# A minibinder against the ATP synthase epsilon chain

The starting design was a helical minibinder of 63 residues that laid its first and third helices across the β-strands of its target, the ATP synthase epsilon chain from a Thermoleophilia bacterium. All structures and outcomes described here were computed, and none was measured.

Target sequence: MAEFTLFPAKVVTPEGIAFDGEVQQLEVTSSAGGLGILARRSPVVADLKMGHIRAQLADGSWKVWASAEGFAQASDSTATIVVEDAIALQDIVASTATEWAQTGRERLAAAGDDVAEAKAAAHEVAWGEHLLALQGTETLTKH

Starting design: SEEKKLLEKILDRMERMIDRGELSDDFYEIIEEYEKYLDEDLDDDEIMGLIRELIDFLADEFQ

This is the structural model for those sequences.
Amino acid sequence: MAEFTLFPAKVVTPEGIAFDGEVQQLEVTSSAGGLGILARRSPVVADLKMGHIRAQLADGSWKVWASAEGFAQASDSTATIVVEDAIALQDIVASTATEWAQTGRERLAAAGDDVAEAKAAAHEVAWGEHLLALQGTETLTKH
Amino acid sequence: SEEKKLLEKILDRMERMIDRGELSDDFYEIIEEYEKYLDEDLDDDEIMGLIRELIDFLADEFQ
């Protein structure tokens, strides 16, 4: 049963638009924990950590992305989510995510004293492992 | 303030995005302008407005 007013929402990454449509509600992973967004709520801004984005569509079904770090804002009747990466759960390929994490581990081992490279490599490991963990979490498509 | 910390965080992240080639270096001018606001005596609502503007700039750039 649809319980909430629809409002426009966008999920955007440096690669382009991941989602642009109307939703009943959003949930994002803020640094302080899960954050829900509904129409006509007080304005909100949050920084986002690696986690997930959940959007309840007009028919009541949920669409879910694995999401990297970013920011979210909601005002009046719109929401904008900007994250460094987002991939829909249905698009996660386990072998690709495994190779990503493996590549990250090899980069980390080879980084030596290069702090920037070590941080980038560690993030690549974390992202690949996050994708694998979320792929097995079917409950995110529920209420 | 927590709002100033968040503004600092988004500006720092934008700078790193430029360094990685993910964001146009035209944004250095925007970053410099908004860094000046950190030195002003703005209230929390004003700072939140600046943060929302920056998020919108990023979203417009990436779509």

On binder helix 1, Leu6, Ile10 and Arg13 gathered around target Phe71. Lys9 formed a salt bridge with target Asp47, while Arg13 and Arg20 paired with target Glu84. In the following loop, Glu22 rested on target Pro14, close to the like charge of target Glu84.

On helix 3, Met48, Ile51 and Arg52 covered target Val45, and Arg52 and Asp56 hydrogen bonded to target Gln73. Ile55 lay against target Phe71 and Gln73, Leu58 against target Val82, and Phe62 across target Val12, Thr13, Pro14 and Val82. The terminal Gln63 reached target Lys10 and Ile17.

Each variant was made from, and compared with, the best design at that point, called the template. Residues belong to the binder unless marked as the target's.

## Helices 1 and 3 over the target's strands

With L58Y, the binder's engagement with the target was predicted to be severely impaired. The tyrosine still touched target Val82, as leucine had, but other parts of helix 3 lost contacts: Arg52 with target Val45, Ile55 with target Phe71, and Phe62 with target Val82. The larger ring probably kept the helix from seating closely. Leu58 was retained.

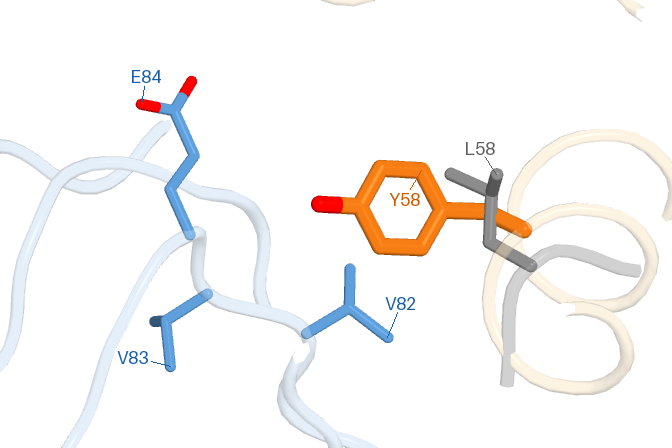
L58Y beside target Val82, Val83 and Glu84, with the old side chain in gray, the new one in orange and target residues in blue. Dashes in these pictures mark polar contacts in a single prediction; a bond that most other predictions lack is treated as absent in the text.

The next variant carried E3Y/K5R/D56Q, and the computed outcome was an improvement in binding. Glu3 had made no lasting contact, whereas Tyr3 lay against target Val45. Gln56 hydrogen bonded to target Thr80, replacing the bond from Asp56 to target Gln73, and Met48 also reached target Pro43. Neither residue at position 5 engaged the target steadily. Extra cover for a hydrophobic valine may have helped, but the changes were not tested separately. This variant became the template.

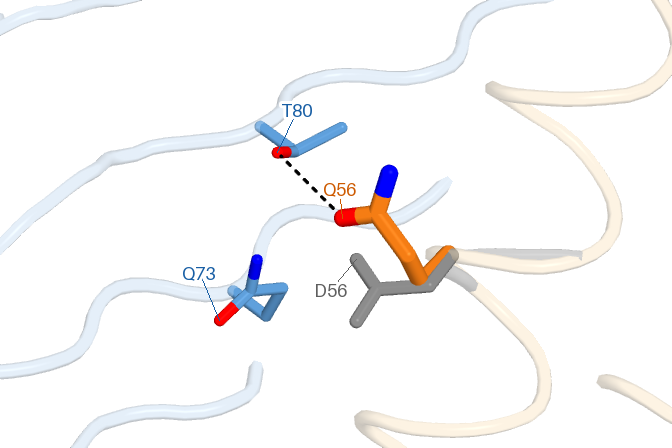
D56Q shown with target Gln73 and Thr80.

In models of the complex, the I51R variant bound far less favorably than the template and was dropped. Ile51, on helix 3, had rested against target Val45. The arginine variant could not be placed reliably, so its contacts are unknown. A plausible explanation is that a long, charged side chain would have to shed water to fit against this nonpolar surface.

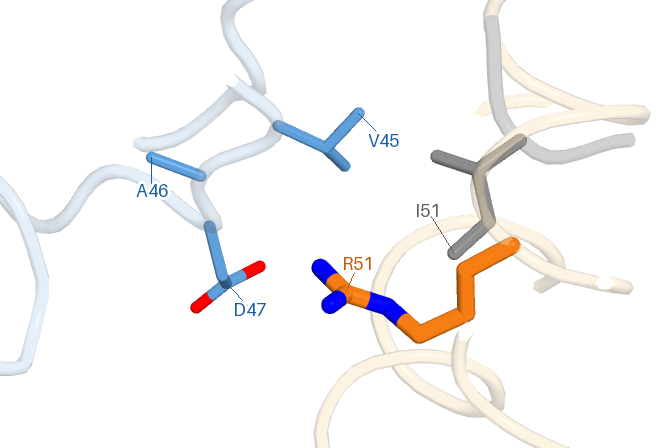
I51R shown with target Val45, Ala46 and Asp47.

Predicted binding to the target improved after L6I. In the template, Leu6 had touched target Val45, Ala46, Asp47 and Phe71, and Ile6 kept only the Asp47 and Phe71 contacts. Elsewhere, Arg5 gained a salt bridge with target Asp47 and Ile55 reached target Ala72, although Glu2 came near the same aspartate. Isoleucine branches closer to the backbone, which may have let the helices settle more snugly. The change joined E3Y/K5R/D56Q in the template.

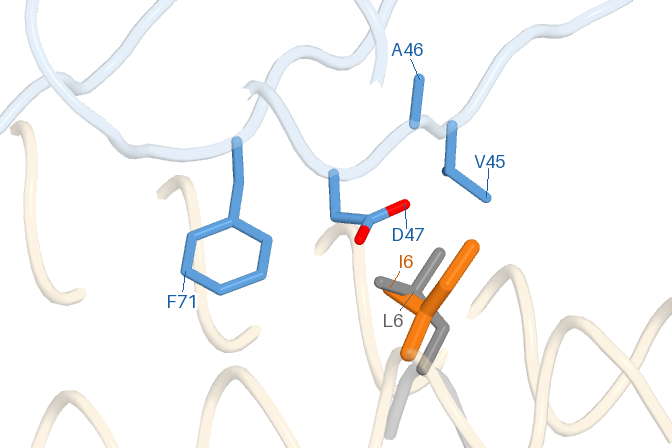
L6I among target Val45, Ala46, Asp47 and Phe71.

Modelling suggested that R5K/K9Y/M48F left affinity about where it was. Positions 5 and 9 lost their salt bridges with target Asp47, but Tyr9 lay against target Asp47, Glu69 and Phe71 and hydrogen bonded to the backbone of target Leu48. Phe48 added target Val44 to the surface methionine had covered. Among other shifts, Arg13 paired with target Glu84, and Met17 met target Phe71 as Ile6 left it. Gains and losses may have cancelled, and the template was kept.

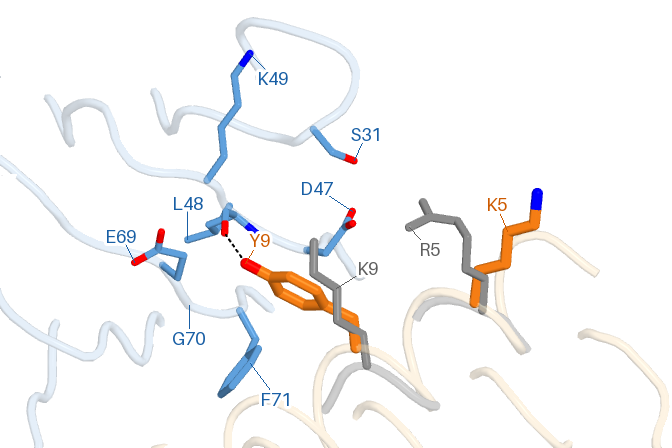
K9Y and R5K near target Asp47, Leu48, Glu69 and Phe71.

## Around target Pro14, Phe71 and Gln73

Following F62M, the target was expected to be bound much more weakly than by the template. Near the end of helix 3, Met62 touched target Val12, Thr13, Pro14 and Val82, just as phenylalanine had. Arg52 lost target Val45 and Ile55 lost target Ala72, while Gln56 recovered a hydrogen bond to target Thr80. A flexible chain presumably filled this patch less well than a broad, rigid ring, despite having the same neighbors. Phe62 stayed.

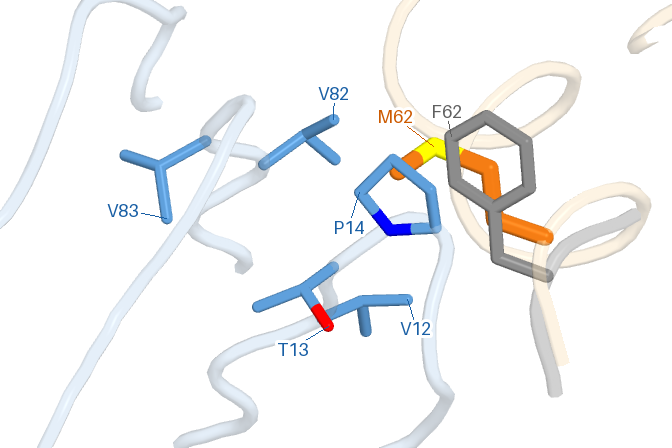
F62M against target Val12, Thr13, Pro14 and Val82.

When the binder took on R13I/M48K/I55L, its predicted engagement fell sharply, and the variant was set aside. Arg13 had lain along target Glu69 and Phe71, Met48 on target Pro43 and Val45, and Ile55 across target Phe71, Ala72, Gln73 and Thr80. No dependable arrangement emerged for the new complex. Disturbing both helices at once may have been too much, but no single change could be blamed.

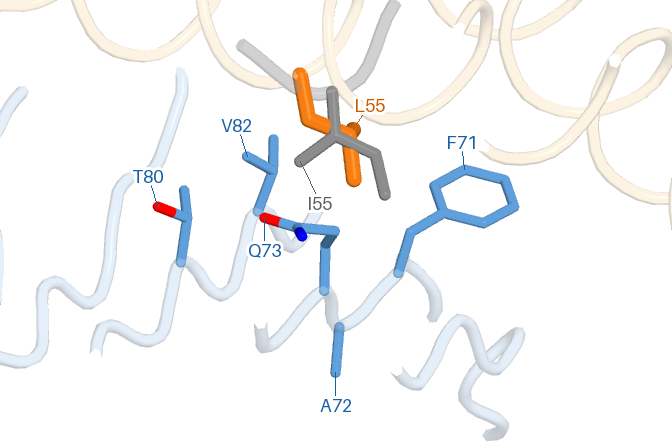
I55L with target Phe71, Ala72, Gln73, Thr80 and Val82.

The single change F62H brought a large decline in computed binding. Histidine kept the contacts with target Val12, Thr13 and Pro14 but fell short of target Val82. Glu22 also left target Pro14, Ile55 left target Ala72, and Gln63 lost its hydrogen bond to target Lys10. A smaller, more polar ring seemed a poor match for this largely hydrophobic patch, so aromatic character alone was apparently insufficient. The template was unchanged.

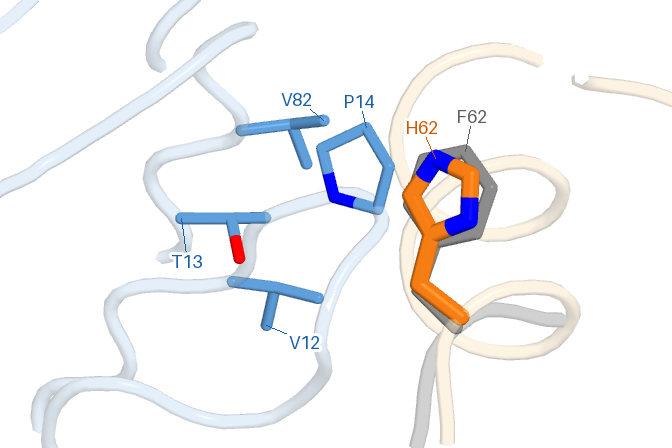
F62H against target Val12, Thr13, Pro14 and Val82.

In the modelled complex, I10L/E22K/R52A bound about as favorably as the template, which was retained. Leu10 took over isoleucine's contact with target Phe71. Lys22 stayed on target Pro14 and removed the like charge beside target Glu84, which gained a salt bridge with Arg13 and a contact with Met17. Ala52 touched target Gln73 but, unlike arginine, missed target Val45. The better charge pairing gave no net benefit in this combination.

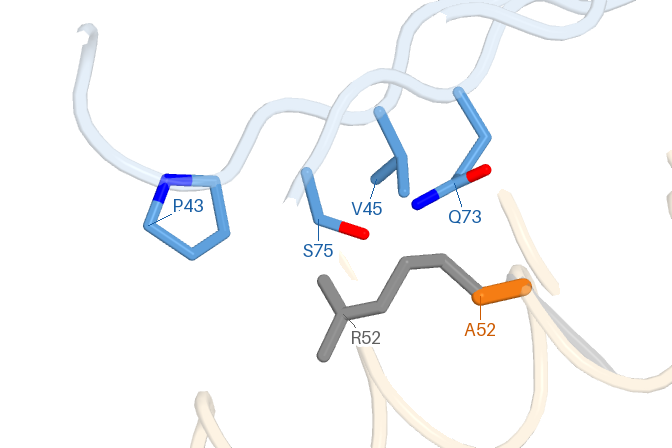
R52A, from I10L/E22K/R52A, with target Pro43, Val45, Gln73 and Ser75.

After R52A alone, predicted binding was essentially unchanged. Alanine again kept the contact with target Gln73 and gave up target Val45, with no shifts elsewhere. The long arginine side chain therefore seemed to add little, which also made it unlikely that R52A had masked a large gain from I10L/E22K. The template kept Arg52.

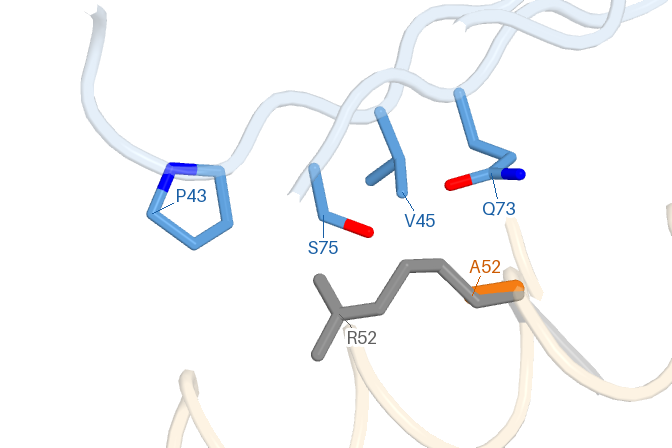
R52A alone, with target Pro43, Val45, Gln73 and Ser75.

## The binder's loops and the ends of helix 3

The calculations indicated that Q63S left affinity much as before. Gln63, at the binder's C terminus, had touched target Lys10 and Ile17 and hydrogen bonded to the lysine. The shorter serine kept only target Ile17, and Arg16 came near the like charge of target Lys119. A hydrogen bond at a chain end often competes with water, which may explain why this one was dispensable. The change was not carried forward.

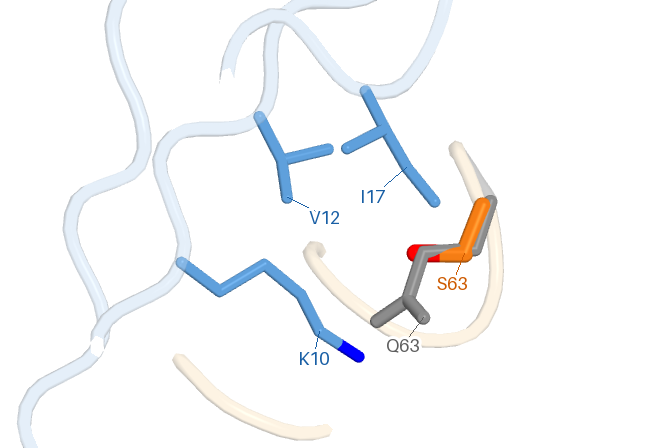
Q63S near target Lys10, Val12 and Ile17.

Following M48Q, the target was predicted to be bound about as well as by the template. Met48 had covered target Pro43 and Val45, whereas glutamine touched only the valine. Tolerance of a polar side chain of similar length suggested that this part of helix 3 lay at the rim of the hydrophobic contact. Met48 remained.

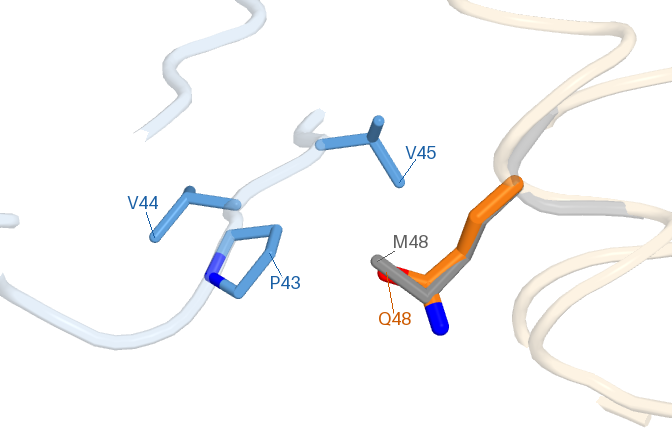
M48Q beside target Pro43, Val44 and Val45.

With E22K/M48K/F62L, modelled engagement with the target was greatly impaired, and the variant was discarded. Lys22 stayed on target Pro14 and formed a salt bridge with target Glu15, while Lys48 kept target Val45 but lost target Pro43. Leu62 held target Val12 and Pro14 but no longer reached target Thr13 or Val82. The earlier results at position 62 made loss of the phenyl ring the leading suspect, though the lysines could have contributed.

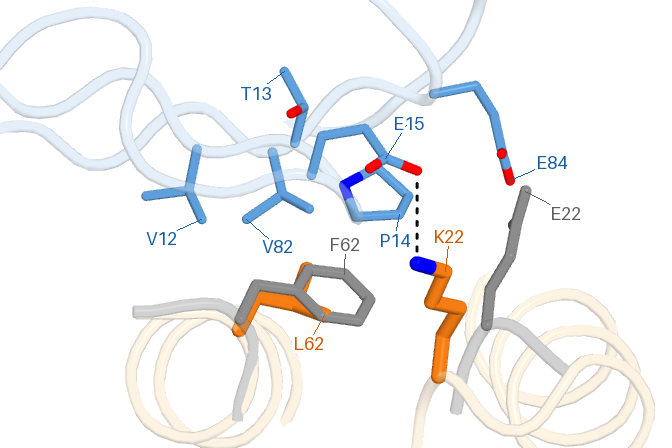
F62L and E22K with target Val12, Pro14, Glu15, Val82 and Glu84.

Another variant carried E22D in the loop after helix 1, with no appreciable change in computed binding. Like glutamate, aspartate rested on target Pro14 and sat close to target Glu84. Arg13 gained a salt bridge with that target residue. Shortening the side chain preserved both its charge and its contacts, consistent with the neutral result. The template stood.

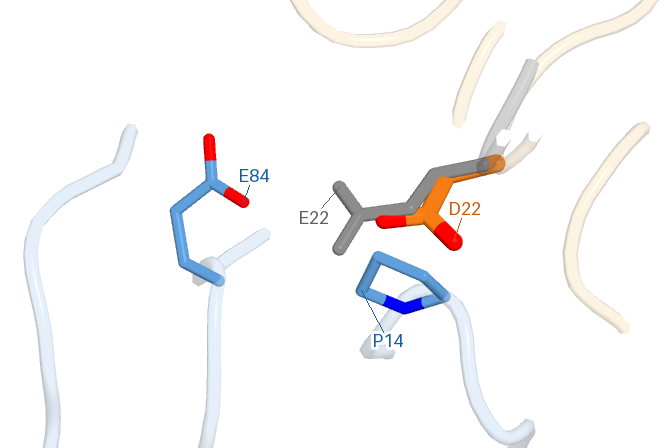
E22D near target Pro14 and Glu84.

## Around target Thr80, Asp47 and Glu84

In simulations, the I10L/Q56N/A59L variant bound about as favorably as the template and was not adopted. Leu10 preserved the contact with target Phe71. Gln56 had only grazed target Thr80, and Asn56 just brushed target Gln73 and Thr80. Ala59 had scarcely reached target Val12, Thr80 and Val82, whereas Leu59 settled against target Lys10, Val12 and Thr80. Ile55, however, lost target Ala72. There appeared to be room at position 59, though filling it brought no net gain here.

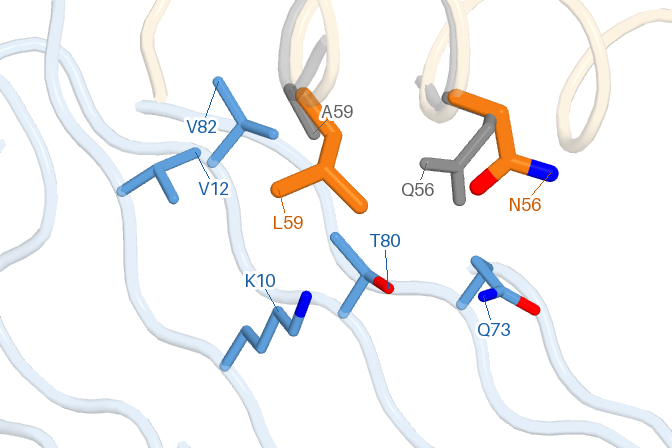
A59L and Q56N with target Lys10, Val12, Gln73, Thr80 and Val82.

Expected binding after E2P was about the same. Glu2 had sat near the like charge of target Asp47, while proline made no persistent contact, and Arg13 paired with target Glu84. Proline is often tolerated at the start of a helix, and the repulsion it removed was probably weak. Glu2 stayed in the template.

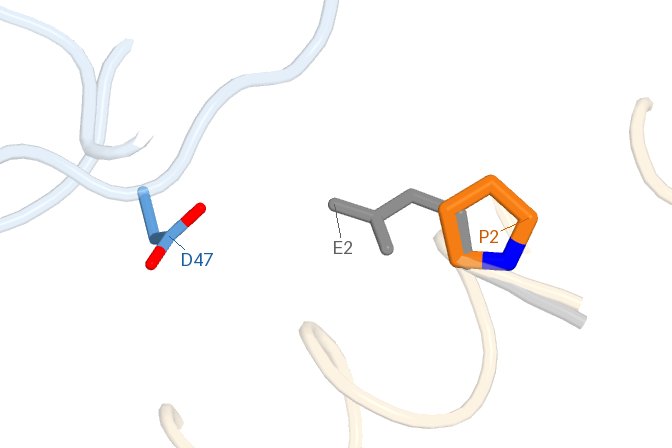
E2P shown with target Asp47.

Modelling suggested that R5M/R52K/I55L left affinity lower than before. Met5 gave up the salt bridge with target Asp47. Lys52 lost target Val45 but kept target Gln73, adding a hydrogen bond to target Ser75 and a salt bridge with target Asp76. Leu55 kept target Phe71 and traded target Ala72, Gln73 and Thr80 for target Val82, which Phe62 no longer touched. Ile6 also replaced Tyr3 on target Val45. Altered packing around position 55 or the lost salt bridge may have outweighed the new polar contacts, but neither was isolated. The template was retained.

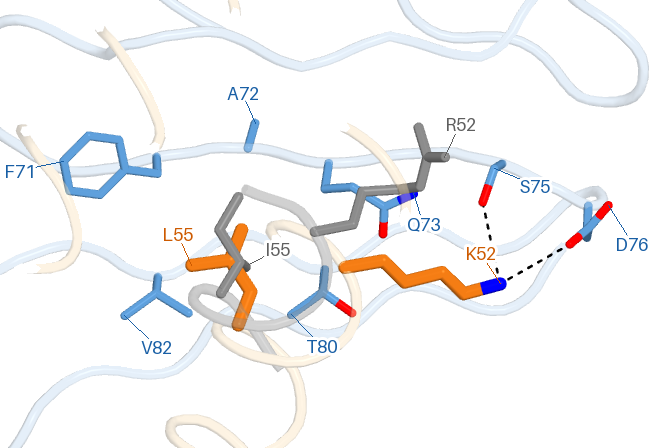
I55L and R52K with target Phe71, Gln73, Ser75, Asp76 and Val82.

Following E22A, the target was expected to be bound about as well as by the template. Alanine only skimmed target Pro14 and removed the negative charge near target Glu84, which paired with Arg13. Together with the other substitutions here, this suggested that neither the size nor the charge of this loop residue mattered much. The change was not kept.

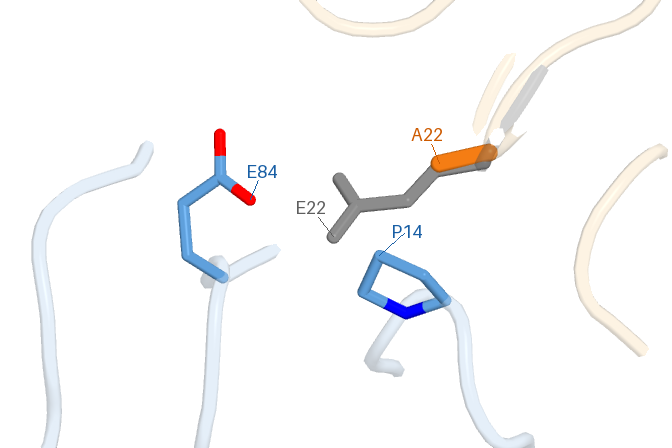
E22A near target Pro14 and Glu84.

## The whole interface

The best design overall carried E3Y/K5R/L6I/D56Q. It was predicted to bind far better than the starting design, and its interface was modelled with confidence.

Final design: SEYKRILEKILDRMERMIDRGELSDDFYEIIEEYEKYLDEDLDDDEIMGLIRELIQFLADEFQ

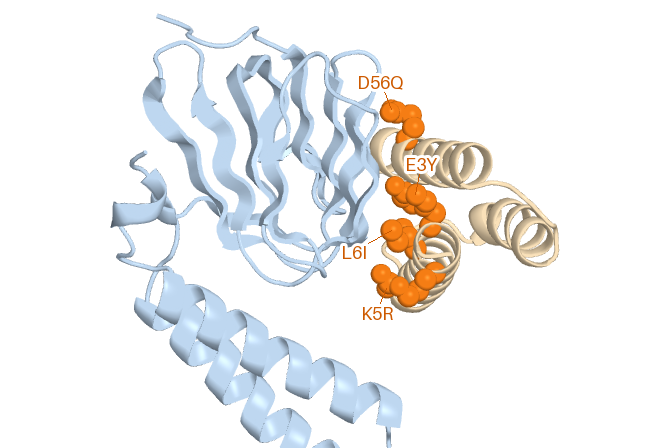
The final complex, with the target in pale blue, the binder in pale orange and the side chains changed by E3Y/K5R/L6I/D56Q as orange spheres.

The predictions favored closely fitted hydrophobic side chains along helix 3. The clearest preference was for phenylalanine at position 62, over target Val12, Thr13, Pro14 and Val82. Leucine suited position 58 against target Val82, and isoleucine suited position 51 against target Val45. Isoleucine also appeared preferable at position 55, over target Phe71 and Gln73, although leucine was tried there only alongside other changes.

On helix 1, the predictions favored isoleucine over leucine at position 6, with Ile10 and Arg13 also covering target Phe71. Basic residues faced the target's acids: Arg5 and Lys9 at target Asp47, and Arg20 at target Glu84. Tyr3, Arg5 and the helix 3 residue Gln56 were supported only as a set.

Positions 2, 22, 48, 52 and 63 each accepted a single substitution with little predicted effect, and removing like charges at positions 2 and 22 brought no clear gain. The choices the predictions most plainly disfavored were a charged arginine at 51, a bulky tyrosine at 58, and a flexible or smaller, more polar replacement for Phe62.